The target is a thioredoxin domain-containing protein from Nitrospirota. Its site consists mostly of loops, bordered by charged residues on helices.

Target sequence: MPGIVEDVRDENYKEFTDAPASIVAYGLATCEPCKTYDPILEEIAAKFPDVKVGKAKMHIPGRCREIKKSHTFETYPTTHFFANGTLLLTREGVMEPAELAALISDHLIK

Starting binder, a helical minibinder of 71 residues: QYDFVRTLRRMGFSPREIARLLEEIYSFQSGAERYSARDWIRIFRDIEREGPSAKVRAAASELIRVVRAAQ

Predicted starting complex, target first:
Amino acid sequence: MPGIVEDVRDENYKEFTDAPASIVAYGLATCEPCKTYDPILEEIAAKFPDVKVGKAKMHIPGRCREIKKSHTFETYPTTHFFANGTLLLTREGVMEPAELAALISDHLIK
Amino acid sequence: QYDFVRTLRRMGFSPREIARLLEEIYSFQSGAERYSARDWIRIFRDIEREGPSAKVRAAASELIRVVRAAQ
Repeated sequence: MPGIVEDVRDENYKEFTDAPASIVAYGLATCEPCKTYDPILEEIAAKFPDVKVGKAKMHIPGRCREIKKSHTFETYPTTHFFANGTLLLTREGVMEPAELAALISDHLIK
Repeated sequence: QYDFVRTLRRMGFSPREIARLLEEIYSFQSGAERYSARDWIRIFRDIEREGPSAKVRAAASELIRVVRAAQ
């Protein structure tokens, strides 16, 4: 619960998503919208310290192999919303801070 | 192109290792679009910093040189 965006990879994915509330944003180095999303994710992590906020760098060899076996991504960025290990919601594209905050409040808190 | 595969073979990667690495790098490309030189350098710089082994990180450095030499 550090209030910062954490690096998510195969080694911590299960523990990260098993948390009571977590979101994972998936991205690539070549994804320009992913760069726009980075500061939004930082803002959200600071606003919701009880929600784990993570970013998965899908372009690093060997980092996300198991994650890629579990999920198919058609576009980047994509955001997954988890509660206690259950995937509740998937959203494609950059979400503005208000929309992302609303989804967290509506689905992950309480 | 040919230079990436040739470079990786010179650095001691097996054909299987090369296929896996290139598949992971290219797997996010849709259709016929190519990465630009700038895109390749972005990917390889991240791998240079964060790659899983010293060998892979060194390969990223050499691949940056290959991209720049083709400019």

All structures and outcomes here are computed predictions about the interface, not measurements. Each variant is built on the best design so far, the parent sequence, and its changes are carried forward only where stated. Changes always name binder residues.

In E24I/E50Y, two glutamates are replaced. E24 rests on target P61, hydrogen-bonds to the G62 backbone and pairs with R65, while E50 forms salt bridges with target K57 and R63. The changes leave the binder's predicted hold far looser than the parent's. No reliable binding mode emerges, suggesting that one or both acids anchor the complex.

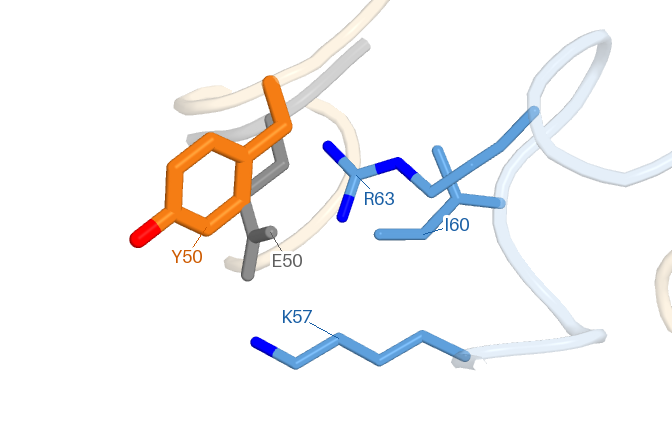
E50Y, with the old side chain gray, the new one orange, and target K57, I60 and R63 blue. The close-ups each come from a single predicted structure, whose polar contacts are dashed; some don't hold up in repeat predictions, and the text doesn't count them.

E24S/Y35F shortens E24 and removes the hydroxyl from Y35, which lies against target T30. Compared with the parent, this binder shows a loss of predicted affinity. S24 still meets target P61 and F35 meets target T30, but serine appears too short to reach target G62 and R65.

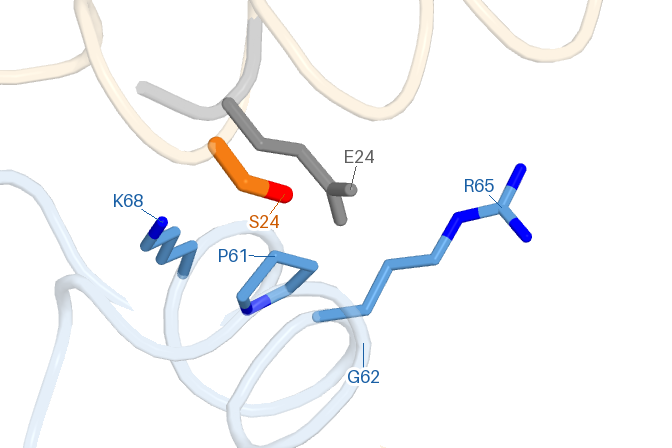
E24S beside target P61, G62, R65 and K68.

R20W/R42W replaces arginines near like charges: R20 by target R65, and R42 by target K35, although R42 also pairs with target E32. The modelled complex is about as tight as the parent's. W20 covers target P61 and G62, and W42 covers target A29, T30 and E32. New packing and reduced repulsion may offset the lost salt bridge.

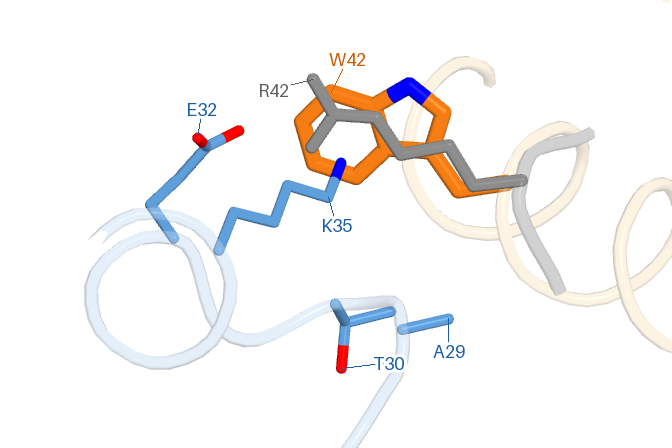
R42W with target A29, T30, E32 and K35.

L21F/S27M enlarges L21, which sits on target P61, and S27, which grazes target K68. The computed hold is looser. Both new side chains lie against those same partners, but binder F28 loses target M58, so the added bulk may disturb the neighbouring fit.

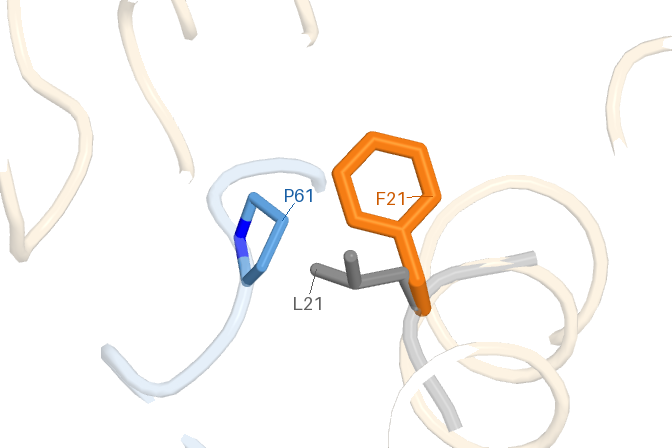
L21F next to target P61.

F28W/D46E alters F28, nestled among target L28, M58, H59, K68 and Y76, and D46, hydrogen-bonded to target H59. The binder gains predicted affinity and becomes the parent sequence. W28 keeps target L28 and H59 and hydrogen-bonds to the M58 backbone, while E46 retains its bond and reaches target A29. Binder E24 now pairs with target K68. The indole NH, the longer acid or both may be responsible.

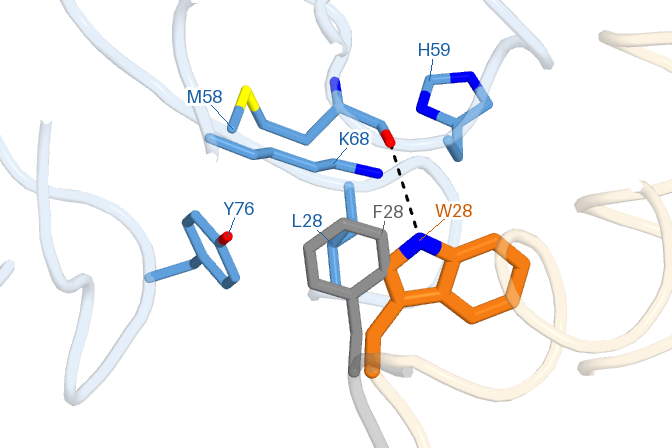
F28W among target L28, M58, H59, K68 and Y76.

R20E/W28T/E46K reverses the charges facing target R65 and H59 and replaces the indole on target L28. The complex is expected to be far looser than with the new parent. The binder finds no dependable placement, plausibly because threonine fills less space and lysine cannot accept a hydrogen bond from histidine.

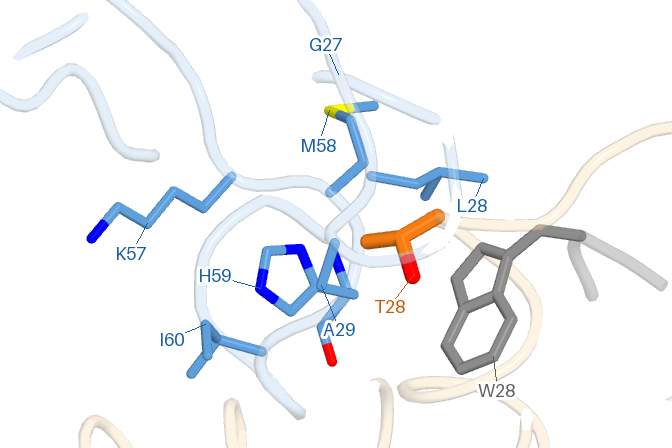
W28T laid onto the earlier design's pose, near target L28, M58 and H59.

L21V/W28V/I43F changes L21 on target P61, W28 on target L28 and H59, and I43 on target T30 and H59. The predicted hold is much looser. F43 keeps its partners, but V21 loses steady contact and V28 reaches only target L28. The valines are probably too short.

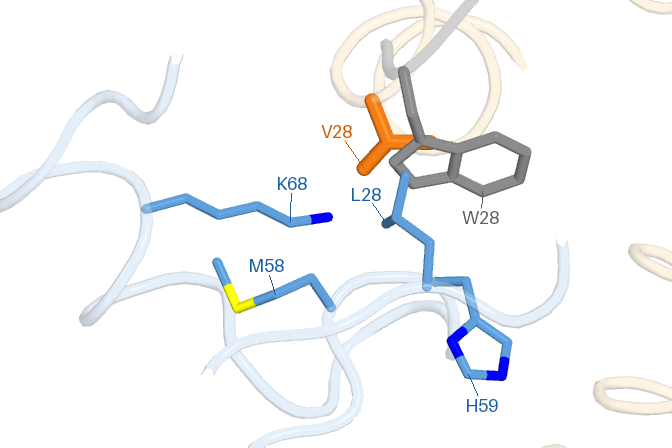
W28V with target L28, M58, H59 and K68.

W28S/E46Q replaces two residues that lean on target H59. Relative to the parent, the binder shows a large loss of computed affinity. Q46 preserves the glutamate's contacts, whereas S28 loses target H59 and the M58 backbone, which points to the missing indole without excluding the lost charge.

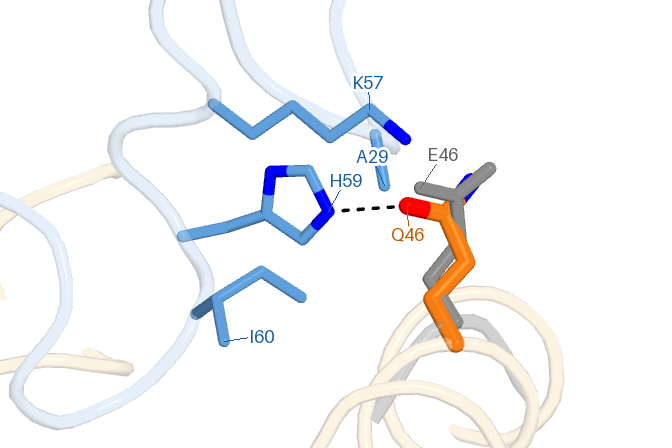
E46Q beside target A29, K57, H59 and I60.

E24P/Y35R/E50D alters E24 at target P61, G62 and K68; Y35, now hydrogen-bonded to target T30; and E50 at target K57 and R63. The modelled complex is far looser, with no trustworthy arrangement. Proline may distort the binder's second helix besides removing an acid, though the other changes could contribute.

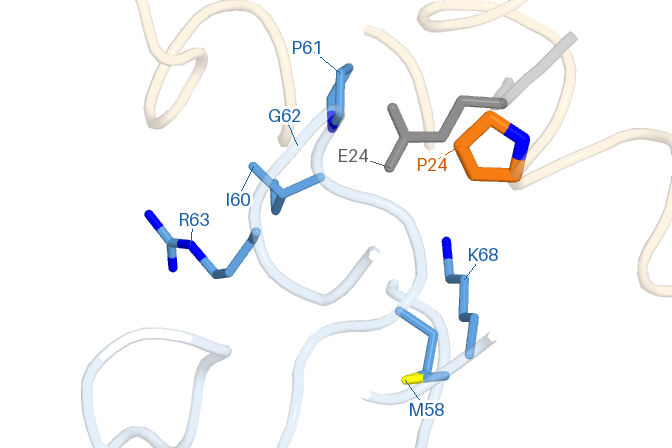
E24P near target P61, G62 and K68.

L21V/E24R trims L21 on target P61 and reverses the charge paired with target K68. This leaves the expected hold far looser. No convincing complex forms, perhaps because arginine is repelled by the target's basic patch.

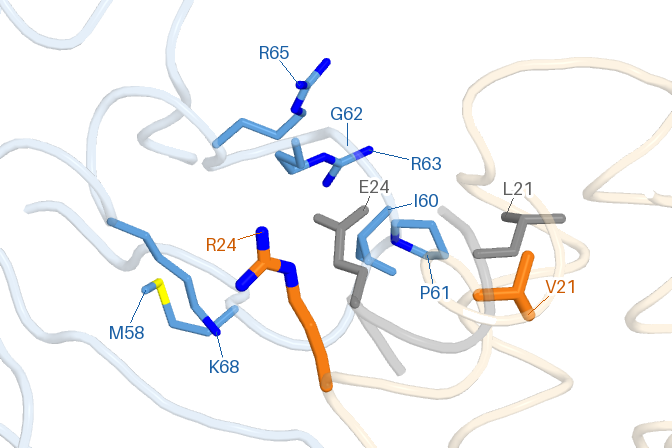
E24R and L21V near target P61, G62, R65 and K68.

Y26H/K55R changes a loop residue and a residue of the fourth helix, neither in steady contact with the target. The binder shows a gain in predicted affinity and becomes the parent sequence. Neither new side chain makes steady contact, so the interface offers no explanation.

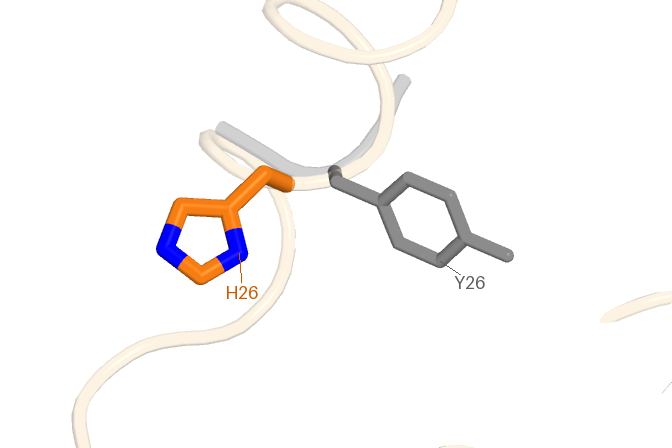
Y26H, with no target residue close enough to draw.

Y35L/I43L substitutes leucine for Y35, bonded to target T30, and for I43, which touches target A29, T30 and H59. The complex is predicted to be looser. L35 still touches T30 but cannot hydrogen-bond to it, L43 loses A29, and binder E24 loses its salt bridge to target K68. Any of these could matter.

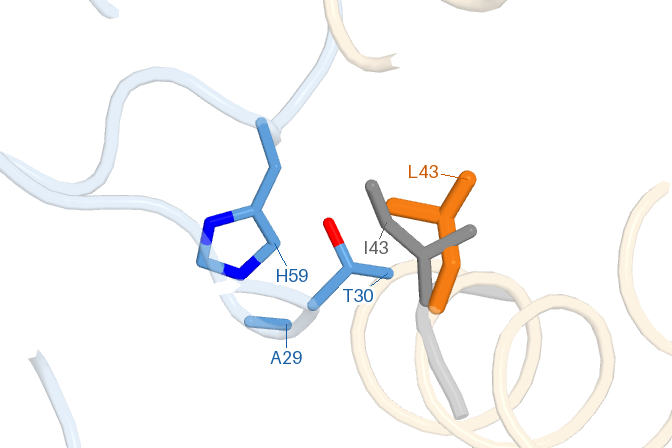
I43L with target A29, T30 and H59.

E24I/V56I replaces the acid now linking target G62, R65 and K68 and enlarges V56, which brushes target P61. The computed hold is far looser, and the binder's position is uncertain. Isoleucine cannot replace the glutamate's polar bonds, which is the likeliest cause.

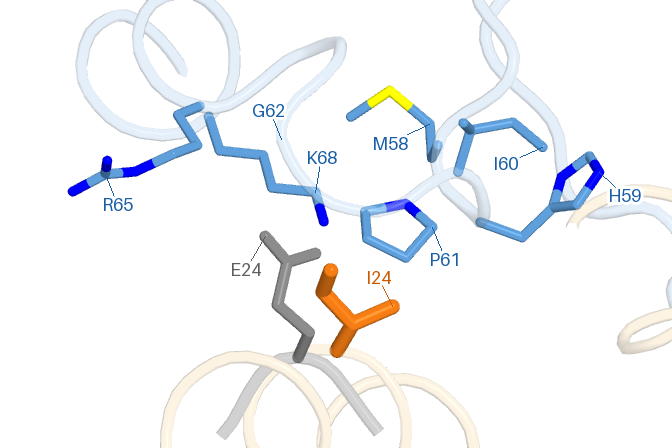
E24I among target P61, G62, R65 and K68.

S27Y/I43L changes S27, at the fringe of target K68, and I43, on target A29, T30 and H59. The binder shows essentially no change in predicted affinity. L43 keeps those partners and Y27 makes no lasting contact. Shifts elsewhere may cancel: binder H26 gains target L28 and binder E46 pairs with target K57, while binder W28 loses target H59 and binder E24 its pairing with target K68.

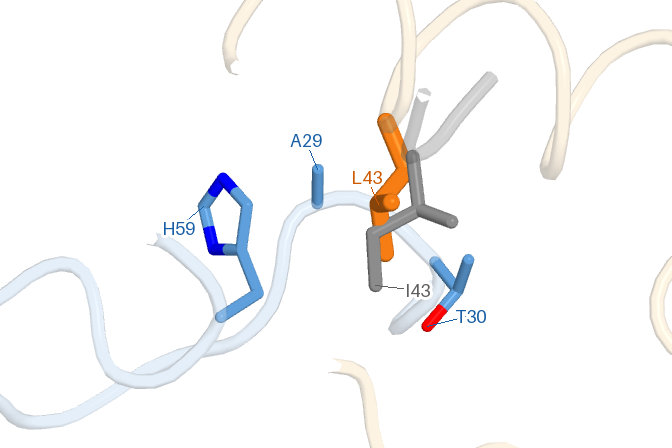
I43L beside target A29, T30 and H59.

G31R/I43L combines the same leucine with a change at G31, a loop residue without steady target contact. The modelled complex is looser than the parent's. R31 finds no partner and L43 keeps only target H59, so thinner packing may explain the loss.

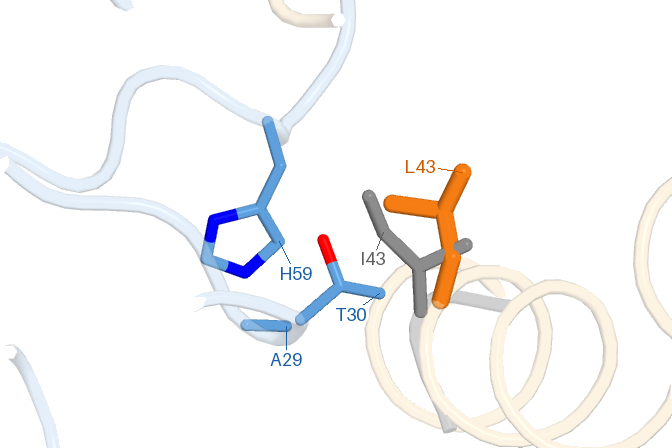
I43L near target A29, T30 and H59.

W28F/Y35L shrinks W28, on target L28 and H59, and Y35, on target T30. The predicted hold is much looser. F28 touches target L28 and Y76, binder L35 disengages, and binder I43 loses target H59. The smaller side chains together seem to unseat this side of the interface.

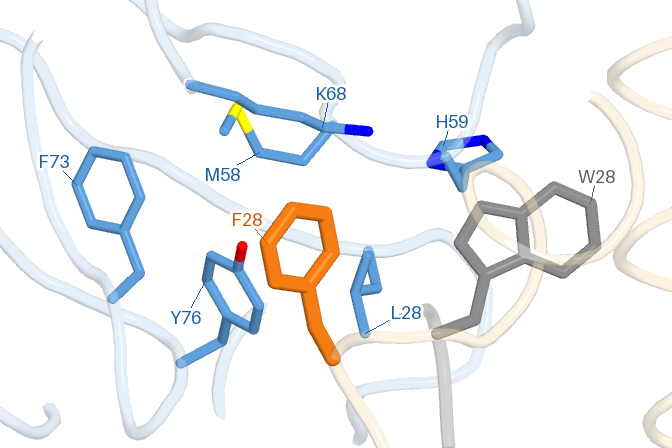
W28F among target L28, M58, H59 and Y76.

E24L/E50D changes E24, paired with target R65 and K68, and E50, paired with target K57 and R63. Compared with the parent, the binder shows a large loss of predicted affinity, and it cannot be placed with confidence. Leucine carries no charge and aspartate has a shorter reach, so both sets of salt bridges may suffer.

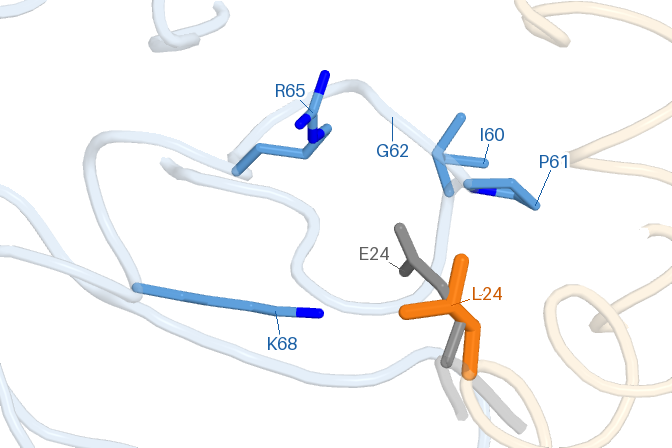
E24L near target I60, P61, G62, R65 and K68.

S27Y/Y35L/I43L changes S27 near target K68, Y35 on target T30, and I43 on target A29, T30 and H59. The complex is predicted to be tighter than the parent's, and the changes are kept. Y27 has no steady partner, L35 touches target T30, and L43 retains the isoleucine's contacts. Binder I25 gains target P61, binder H26 gains target L28, and binder E24 trades its salt bridge with target K68 for a backbone hydrogen bond. Since neither Y35L/I43L nor S27Y/I43L helps, the benefit seems to depend on the combination, perhaps through a repositioning of the binder's loop.

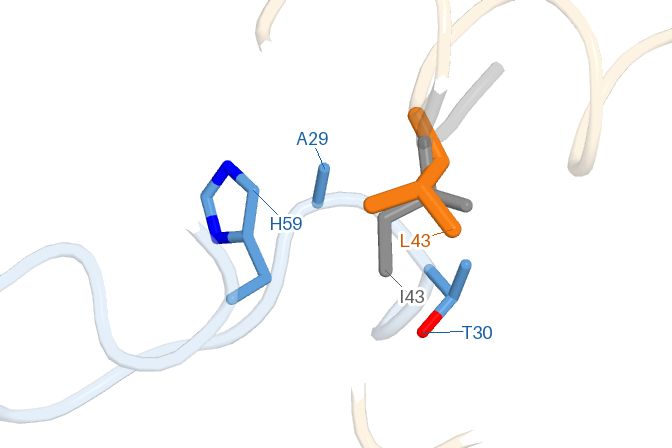
I43L against target A29, T30 and H59.

This variant is the best overall and is predicted to bind far more tightly than the starting binder, from which it differs by Y26H/S27Y/F28W/Y35L/I43L/D46E/K55R.

Final binder: QYDFVRTLRRMGFSPREIARLLEEIHYWQSGAERLSARDWIRLFREIEREGPSARVRAAASELIRVVRAAQ

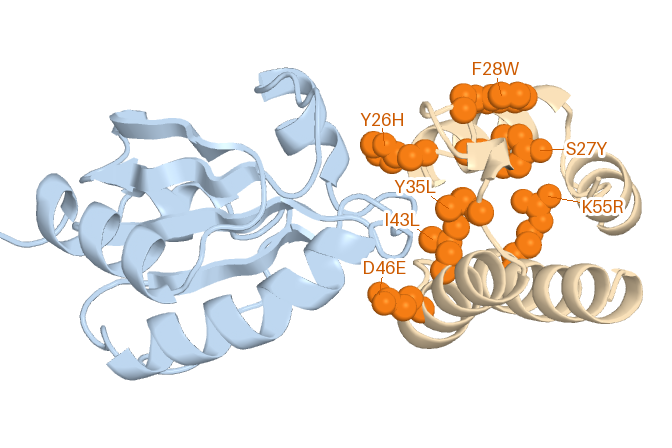
The whole final complex, with the target pale blue, the binder pale orange, and the side chains that differ from the start as orange spheres.

Against this target, the predictions favor glutamates facing the basic residues: binder E24 at target G62, R65 and K68, and binder E50 at target K57 and R63. Every variant lacking E24 loses predicted affinity, though each carries other changes too. E50 changes only alongside E24, so its case rests mainly on its contacts. Nonpolar side chains at binder positions 21, 25 and 47 cover target P61, leucine or isoleucine at 43 fits target A29, T30 and H59, and glutamate at 46 supplies a hydrogen bond to target H59.

In the binder's loop, the predictions favor tryptophan at 28, even though in the final model it is binder H26 that lies against target L28, K68 and Y76. Position 35 suits tyrosine, or leucine when Y27 and L43 accompany it. The changes to avoid, judging from the combinations tried, are a neutral or positive residue at 24, a small one at 28, lysine at 46, and valine or phenylalanine at 21.